Target, an integrase DNA-binding domain-containing protein from Nitrosomonas (possibly one domain of it): MLTDTAIRNAKPKDKPYKMADSGGLYLLVKSAGKYWRMHYRYADKRKTLAIGVYPTVNLLSARKKRDEARDLLIKEIDPVLVKAISKQVKKYAHENTFQTIALEWHAKQSATWAESTSLAPI

Starting design, a 70-residue minibinder: DKEEERKRTLKMAVKFMKSLTKVFMKYLRDLGGSISKKQRRRAIREFRLLLNDFMQHVLEKIYADDEENQ

The predicted pose of the binder on its target:
Amino acid sequence: MLTDTAIRNAKPKDKPYKMADSGGLYLLVKSAGKYWRMHYRYADKRKTLAIGVYPTVNLLSARKKRDEARDLLIKEIDPVLVKAISKQVKKYAHENTFQTIALEWHAKQSATWAESTSLAPI
Amino acid sequence: DKEEERKRTLKMAVKFMKSLTKVFMKYLRDLGGSISKKQRRRAIREFRLLLNDFMQHVLEKIYADDEENQ
Repeated sequence: MLTDTAIRNAKPKDKPYKMADSGGLYLLVKSAGKYWRMHYRYADKRKTLAIGVYPTVNLLSARKKRDEARDLLIKEIDPVLVKAISKQVKKYAHENTFQTIALEWHAKQSATWAESTSLAPI
Repeated sequence: DKEEERKRTLKMAVKFMKSLTKVFMKYLRDLGGSISKKQRRRAIREFRLLLNDFMQHVLEKIYADDEENQ
């Protein structure tokens, strides 16, 4: 389990290295910075979710994002697809009218993902 | 003026849906053979429903305050 002190004091080495927390969450330490990532499996594939950059995303926030991704996985929803959809919403949110409509839709859809069944039909 | 804003919004909605379709198709390619043909067809059907829901949402919002007070 990581601590705030260990993360703050982590220094780049000759090669990038990982500092593991739990639930697949780890900090990737590189010369360019410190990056939160999460290892997981979906449809028998090993996958990695990019969570954010330390210190903008601190340890508590990274763990919350891990838990959200783990909740999606329990519902058989791939967190990478959810993140890709969110990225497209943000990319197209540059007009006031469309931005409002797209963000409202995304909030509704995100709530559906949080409380209901997976993308797979019944 | 209102009609022009509606046209601009619909144009953006179509661009967004096309972009999202590209993202989804890449996602399916990256999954490759790890999913069955049945699972693949189901994923495509669910994605189609998601796009339909999005377009319905757009239409509801751009016509929500119709001056006709329907």

The site was mostly helical. Binder helix 1 ran along target residues from Asp78 to Phe98, while helix 2 covered target Phe98, Ile101, Glu104 and Trp105. The end of helix 1 and the connecting loop reached target Ala43 and Lys45. All structures and binding outcomes here were computed, not measured. Each step applied binder edits to the reference, meaning the best design so far.

Step 1. Introduced into the starting design, p.Glu46Leu produced no net change in predicted binding. On helix 2, the glutamate had only grazed target Leu119 and Ala120, and leucine found no lasting partner. There seemed to be little contact to lose.

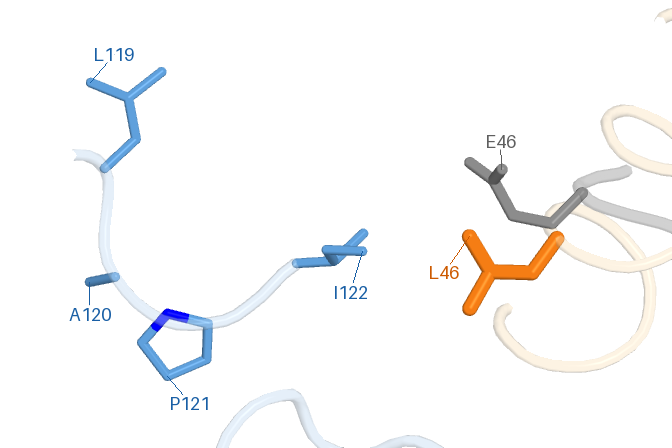
Binder p.Glu46Leu near target Leu119 to Ile122, with the old side chain gray, the new one orange and target residues blue. Only one of the repeated predictions is pictured each time, with dashes for its possible hydrogen bonds; the text goes by what most predictions agree on, which may be fewer bonds.

Step 2. Under p.Leu50Tyr, the modelled interaction was strongly disfavoured. The helix 2 leucine had rested against target Trp105 and Gln109, and the variant could not be placed reliably. The larger, more rigid ring may not have fitted there.

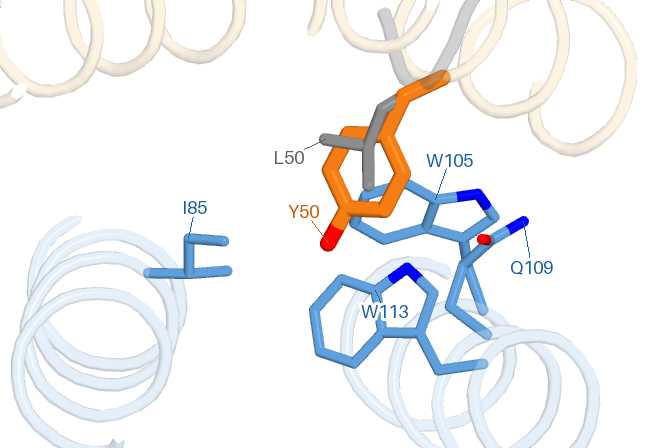
Binder p.Leu50Tyr with target Trp105, Gln109 and Trp113.

Step 3. For p.Tyr27Lys, p.Leu31Asp, p.Ser34Met and p.Phe54Met together, the prediction was a large regression from the reference. Binder Tyr27 had hydrogen-bonded to target Asp78 and leaned on target Leu81, while binder Leu31 lay at the interface's margin. The serine had bonded to the target Ala43 backbone, and the phenylalanine had met target Phe98 and Trp105. Losing two aromatic rings was plausibly costly, but the pose was uncertain and no edit was isolated.

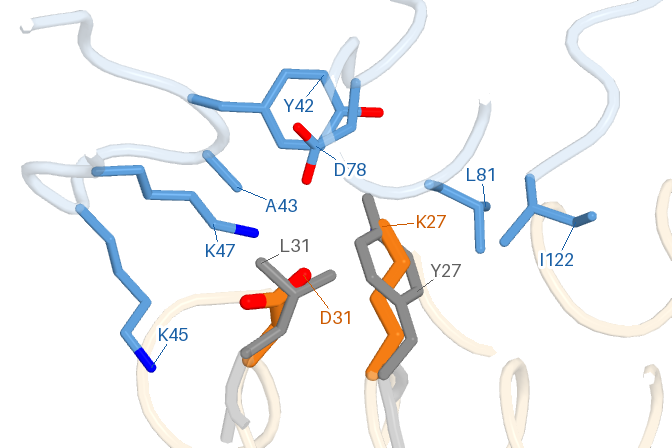
Binder p.Tyr27Lys and p.Leu31Asp with target Tyr42, Lys45, Asp78 and Leu81.

Step 4. Taken alone, p.Ser19Asn was predicted to bind about as tightly as the reference. This helix 1 position stayed against target Tyr92 and moved its hydrogen bond there from target Gln88, apparently an even trade.

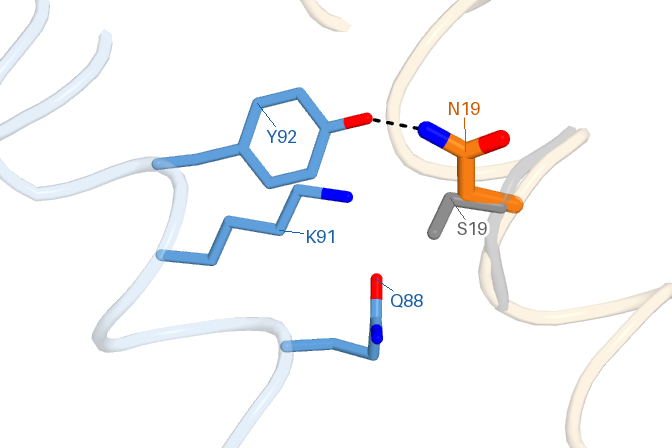
Binder p.Ser19Asn with target Gln88, Lys91 and Tyr92.

Step 5. With p.Phe16Tyr, p.Asp30Gln and p.Ser34Val, the computed interaction suffered badly. Binder Phe16 had nestled among target Gln88, Val89, Tyr92 and Phe98, and binder Asp30 had made a backbone hydrogen bond with target Lys45. No dependable pose emerged. Burying a hydroxyl at position 16 or removing one at 34 could each have contributed.

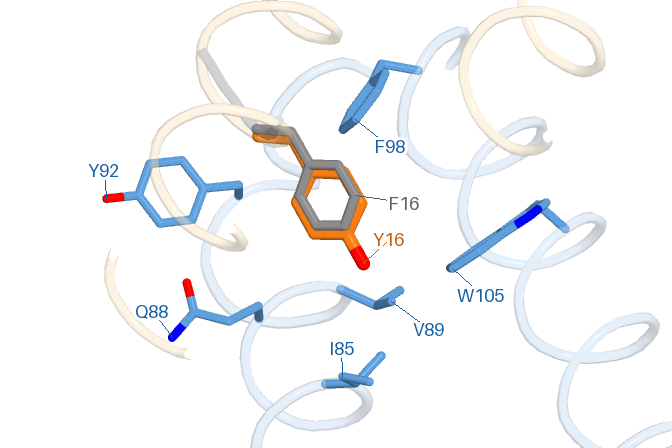
Binder p.Phe16Tyr with target Gln88, Val89, Tyr92 and Phe98.

Step 6. The p.Glu5Asp, p.Tyr27Met and p.His57Phe variant showed reduced predicted binding. The original residues had hydrogen-bonded to target Thr97, Asp78 and the Ile101 backbone, respectively. Shortening the first and making the others nonpolar may have cost those bonds, though the new arrangement was unresolved.

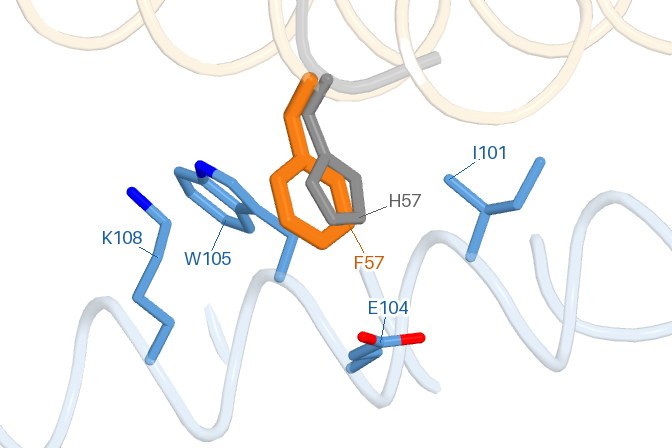
Binder p.His57Phe with target Ile101, Glu104, Trp105 and Lys108.

Step 7. Introduced into the reference, p.Glu46Ile left modelled binding essentially unchanged. Like leucine, isoleucine gave up the faint contact with target Leu119 and Ala120 and formed nothing stable, suggesting that hydrophobicity alone offered little here.

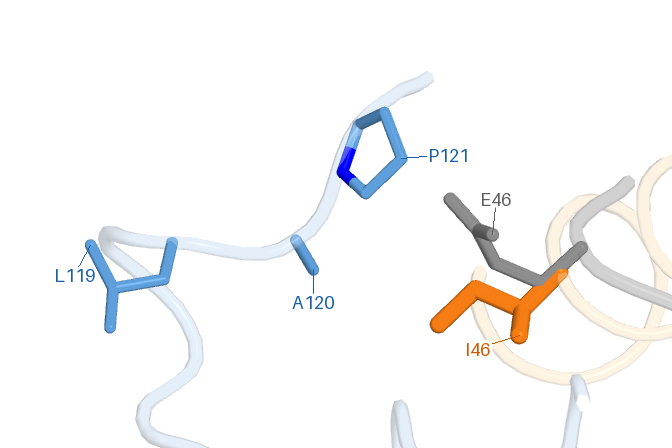
Binder p.Glu46Ile with target Leu119, Ala120 and Pro121.

Step 8. Under p.Glu5His, p.Leu31Asp, p.Ile35Val and p.His57Arg, the predicted interaction was disfavoured. Binder Glu5 and His57 had supplied hydrogen bonds, whereas binder Leu31 and Ile35 had only skimmed the region around target Ala43. Without a trustworthy pose, the cause remained open.

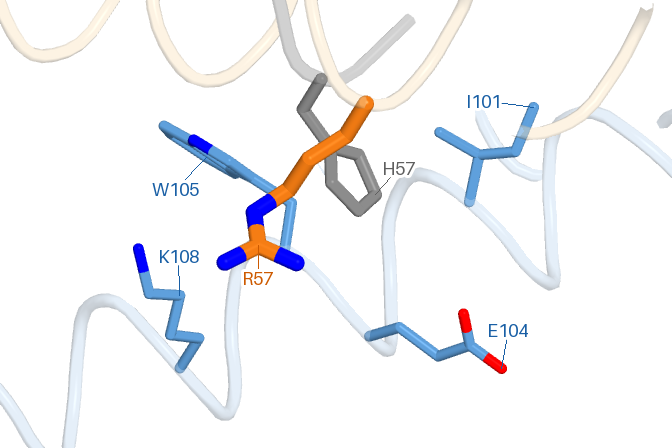
Binder p.His57Arg with target Ile101, Glu104, Trp105 and Lys108.

Step 9. For p.Phe16Asn, the computed result was a steep regression. A small polar amide replaced the helix 1 ring that had spanned target Gln88, Val89, Tyr92 and Phe98, and the binder no longer settled convincingly. This single edit pointed to that ring as a hydrophobic anchor.

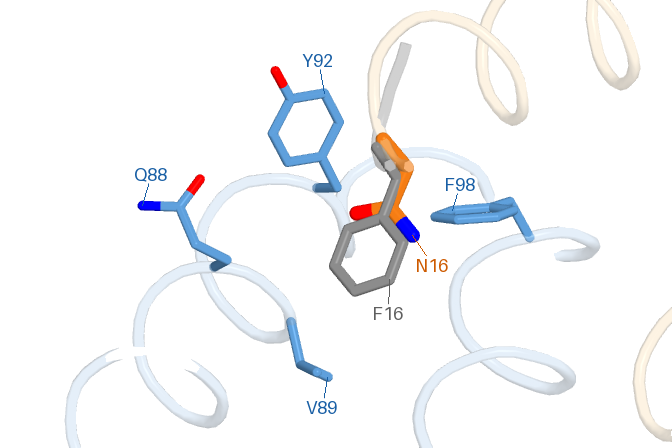
Binder p.Phe16Asn, laid onto the earlier pose, with target Gln88, Val89, Tyr92 and Phe98.

Step 10. On its own, p.His57Arg was expected to bind about as well as the reference, still the starting design. Arginine stayed against target Trp105, lost the bond to target Ile101 and approached the like-charged target Lys108. Binder Asp53 lost its bond to target Trp105, and binder Val58 left target Ile101. Binder Phe16 newly reached target Trp105, perhaps compensating. This edit alone therefore did not explain step 8.

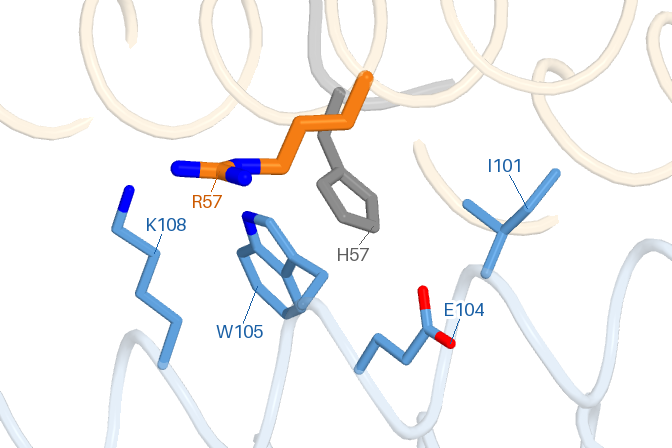
Binder p.His57Arg beside target Ile101, Glu104, Trp105 and Lys108.

Step 11. With p.Ala43Lys, the modelled interaction benefited. The binder's alanine on helix 2 had held no steady contact, whereas lysine hydrogen-bonded to target Tyr42. Its length and terminal amine probably extended the interface. This variant became the reference.

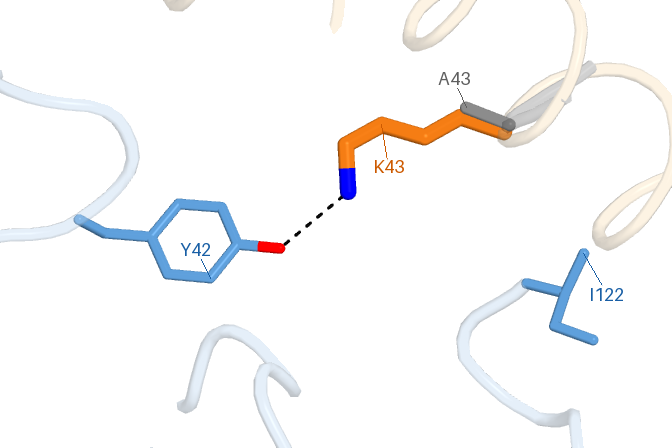
Binder p.Ala43Lys with target Tyr42 and Ile122.

Step 12. The p.Leu20Val, p.Asp30Glu and p.His57Phe variant showed weaker predicted binding. The shorter valine kept target Gln88 but lost target Ile85, and glutamate preserved the backbone bond with target Lys45. Phenylalanine kept histidine's neighbours and added target Lys108, but could not hydrogen-bond to target Ile101. Either loss might have mattered.

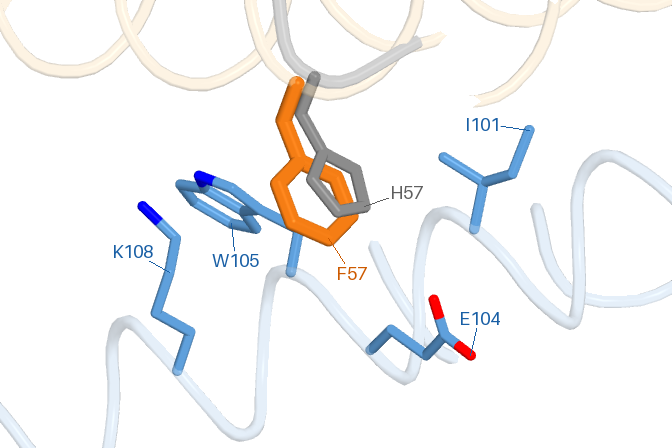
Binder p.His57Phe beside target Ile101, Glu104, Trp105 and Lys108.

Step 13. Introduced together, p.Asp30Ser, p.Glu46Asn, p.Asp53Asn and p.Val58Tyr produced a predicted gain in binding, and all were carried forward. Tyrosine reached target Phe98 as well as Ile101, and binder Asn53 retained the bond to target Trp105. Positions 30 and 46 loosened their contacts with target Lys45 and Pro121, respectively. Elsewhere, binder Thr9 engaged target Glu95 and Thr97, and binder Met12 met target His94, while binder Glu5 and His57 lost some packing. No single edit could be credited.

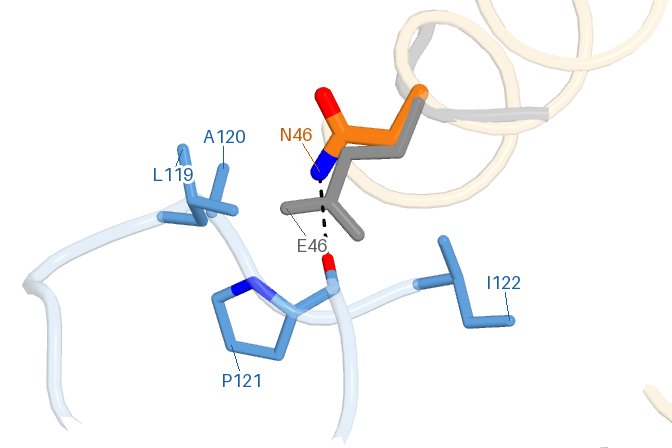
Binder p.Glu46Asn with target Ala120, Pro121 and Ile122.

Step 14. Under p.Leu20Ser, p.Leu31Gln, p.Ser34Asp and p.Phe54Lys, the computed interaction was heavily disfavoured. The leucines had covered target Ile85, Gln88 and Tyr42, the serine target Ala43 and Lys45, and the phenylalanine target Phe98, Ala102 and Trp105. No reliable pose remained. Making three hydrophobic contacts polar or charged was a likely cause.

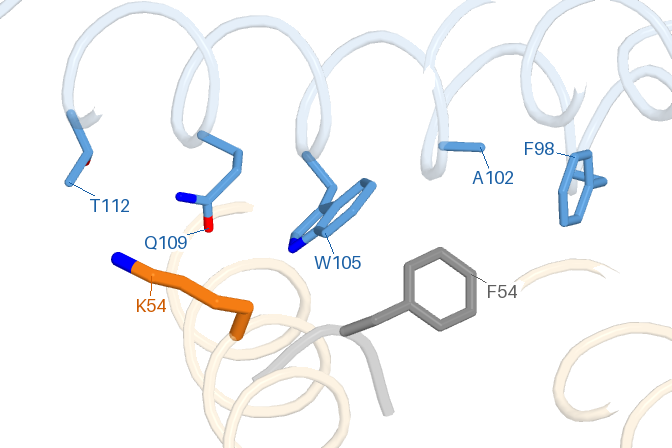
Binder p.Phe54Lys, laid onto the earlier pose, with target Phe98, Ala102 and Trp105.

Step 15. For p.Lys15Asn, p.Asn52Ile and p.Tyr58Ala, the prediction was an improvement, giving a new reference. Position 15 exchanged packing against target Tyr92 for a backbone hydrogen bond, and position 52 remained off the interface. Alanine surrendered most of tyrosine's contact with target Phe98 and Ile101, and the recent gains at binder Thr9 and Met12 vanished. However, binder Phe16, Val23 and Asn46 gained contact with target Trp105, Ala84 and Pro121, respectively. The binder may have reseated itself, though the responsible edit was unclear.

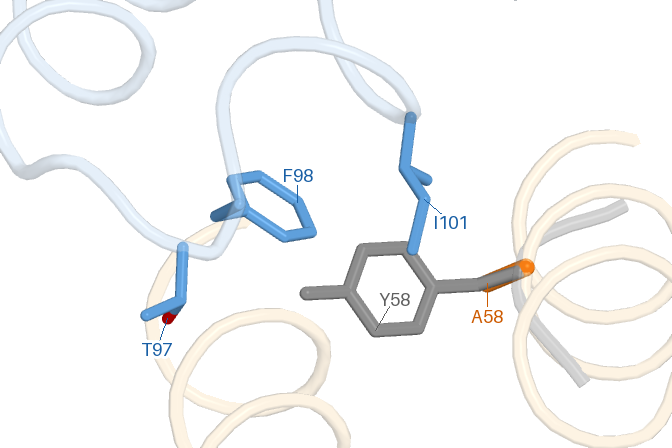
Binder p.Tyr58Ala with target Thr97, Phe98 and Ile101.

Step 16. Taken alone, p.Ser34Leu was predicted to bind less tightly than the reference. Leucine still lay against target Lys45 but lacked serine's hydrogen bond to the target Ala43 backbone, suggesting that the small hydroxyl mattered in this loop.

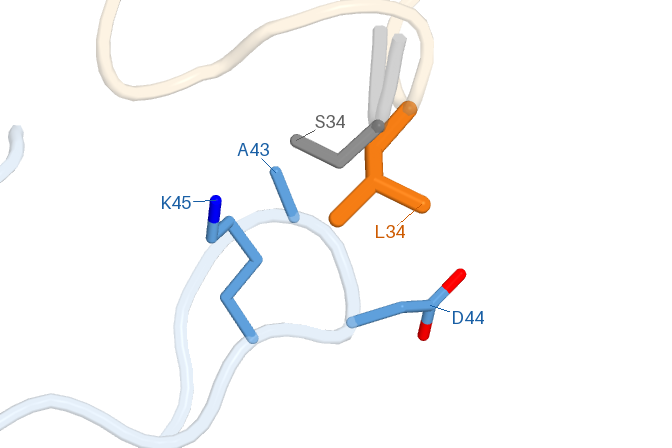
Binder p.Ser34Leu with target Ala43, Asp44 and Lys45.

Step 17. With p.Ala13Ile, p.Ser34Asp and p.Asn46Leu, the modelled interaction suffered greatly. Isoleucine kept alanine's contact with target Phe98. Aspartate gained a salt bridge to target Lys45 but lost the bond to target Ala43. Leucine lost asparagine's bond to the target Ala120 backbone and its contact with target Pro121, and binder Phe16 left target Trp105. The new charge pair apparently could not offset these losses.

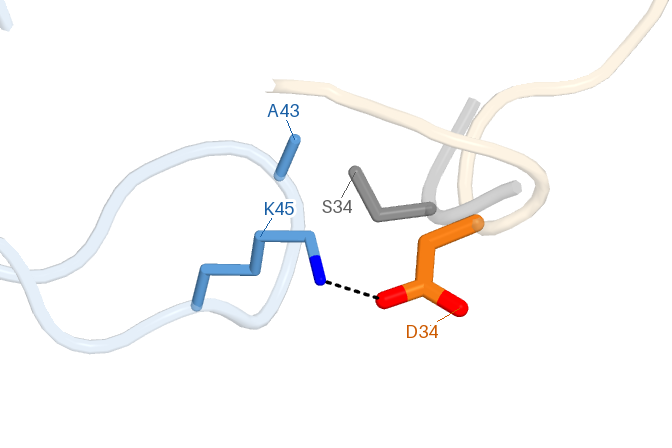
Binder p.Ser34Asp with target Ala43 and Lys45.

The best design overall came from step 15: DKEEERKRTLKMAVNFMKSLTKVFMKYLRSLGGSISKKQRRRKIRNFRLLLINFMQHALEKIYADDEENQ

It carried p.Lys15Asn, p.Asp30Ser, p.Ala43Lys, p.Glu46Asn, p.Asn52Ile, p.Asp53Asn and p.Val58Ala. Its interface was confidently modelled, and its predicted binding was far better than the starting design's.

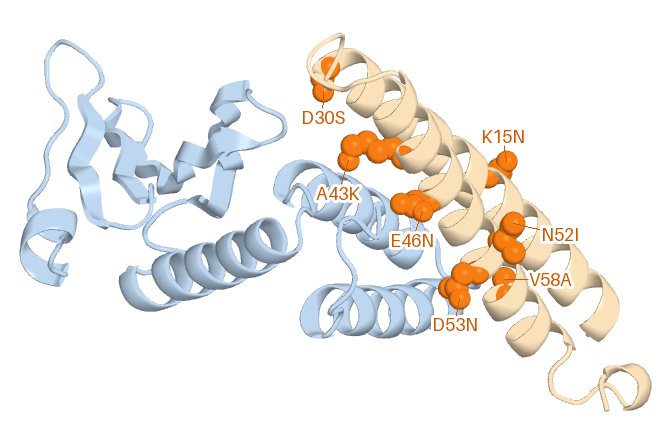
The whole final complex, target pale blue and binder pale orange, with side chains that differ from the start as orange spheres.

The predictions favoured a hydrophobic centre, with binder Phe16, Leu50 and Phe54 against the target surface around Tyr92, Phe98 and Trp105. Single edits supported keeping the ring at 16 and the compact aliphatic side chain at 50. Support for binder Phe54, Leu20 and Tyr27 came only from combined edits.

Around that centre, they favoured hydrogen bonding: binder Lys43 to target Tyr42 and the Ile122 backbone, binder Ser34 to the target Ala43 backbone and, less certainly, binder Asn46 to the target Ala120 backbone. The binder tolerated asparagine at 19 and arginine at 57, and needed no bulk at 58. The predictions argued against a small polar residue at 16, tyrosine at 50, giving up the loop serine, and making several hydrophobic contacts polar at once.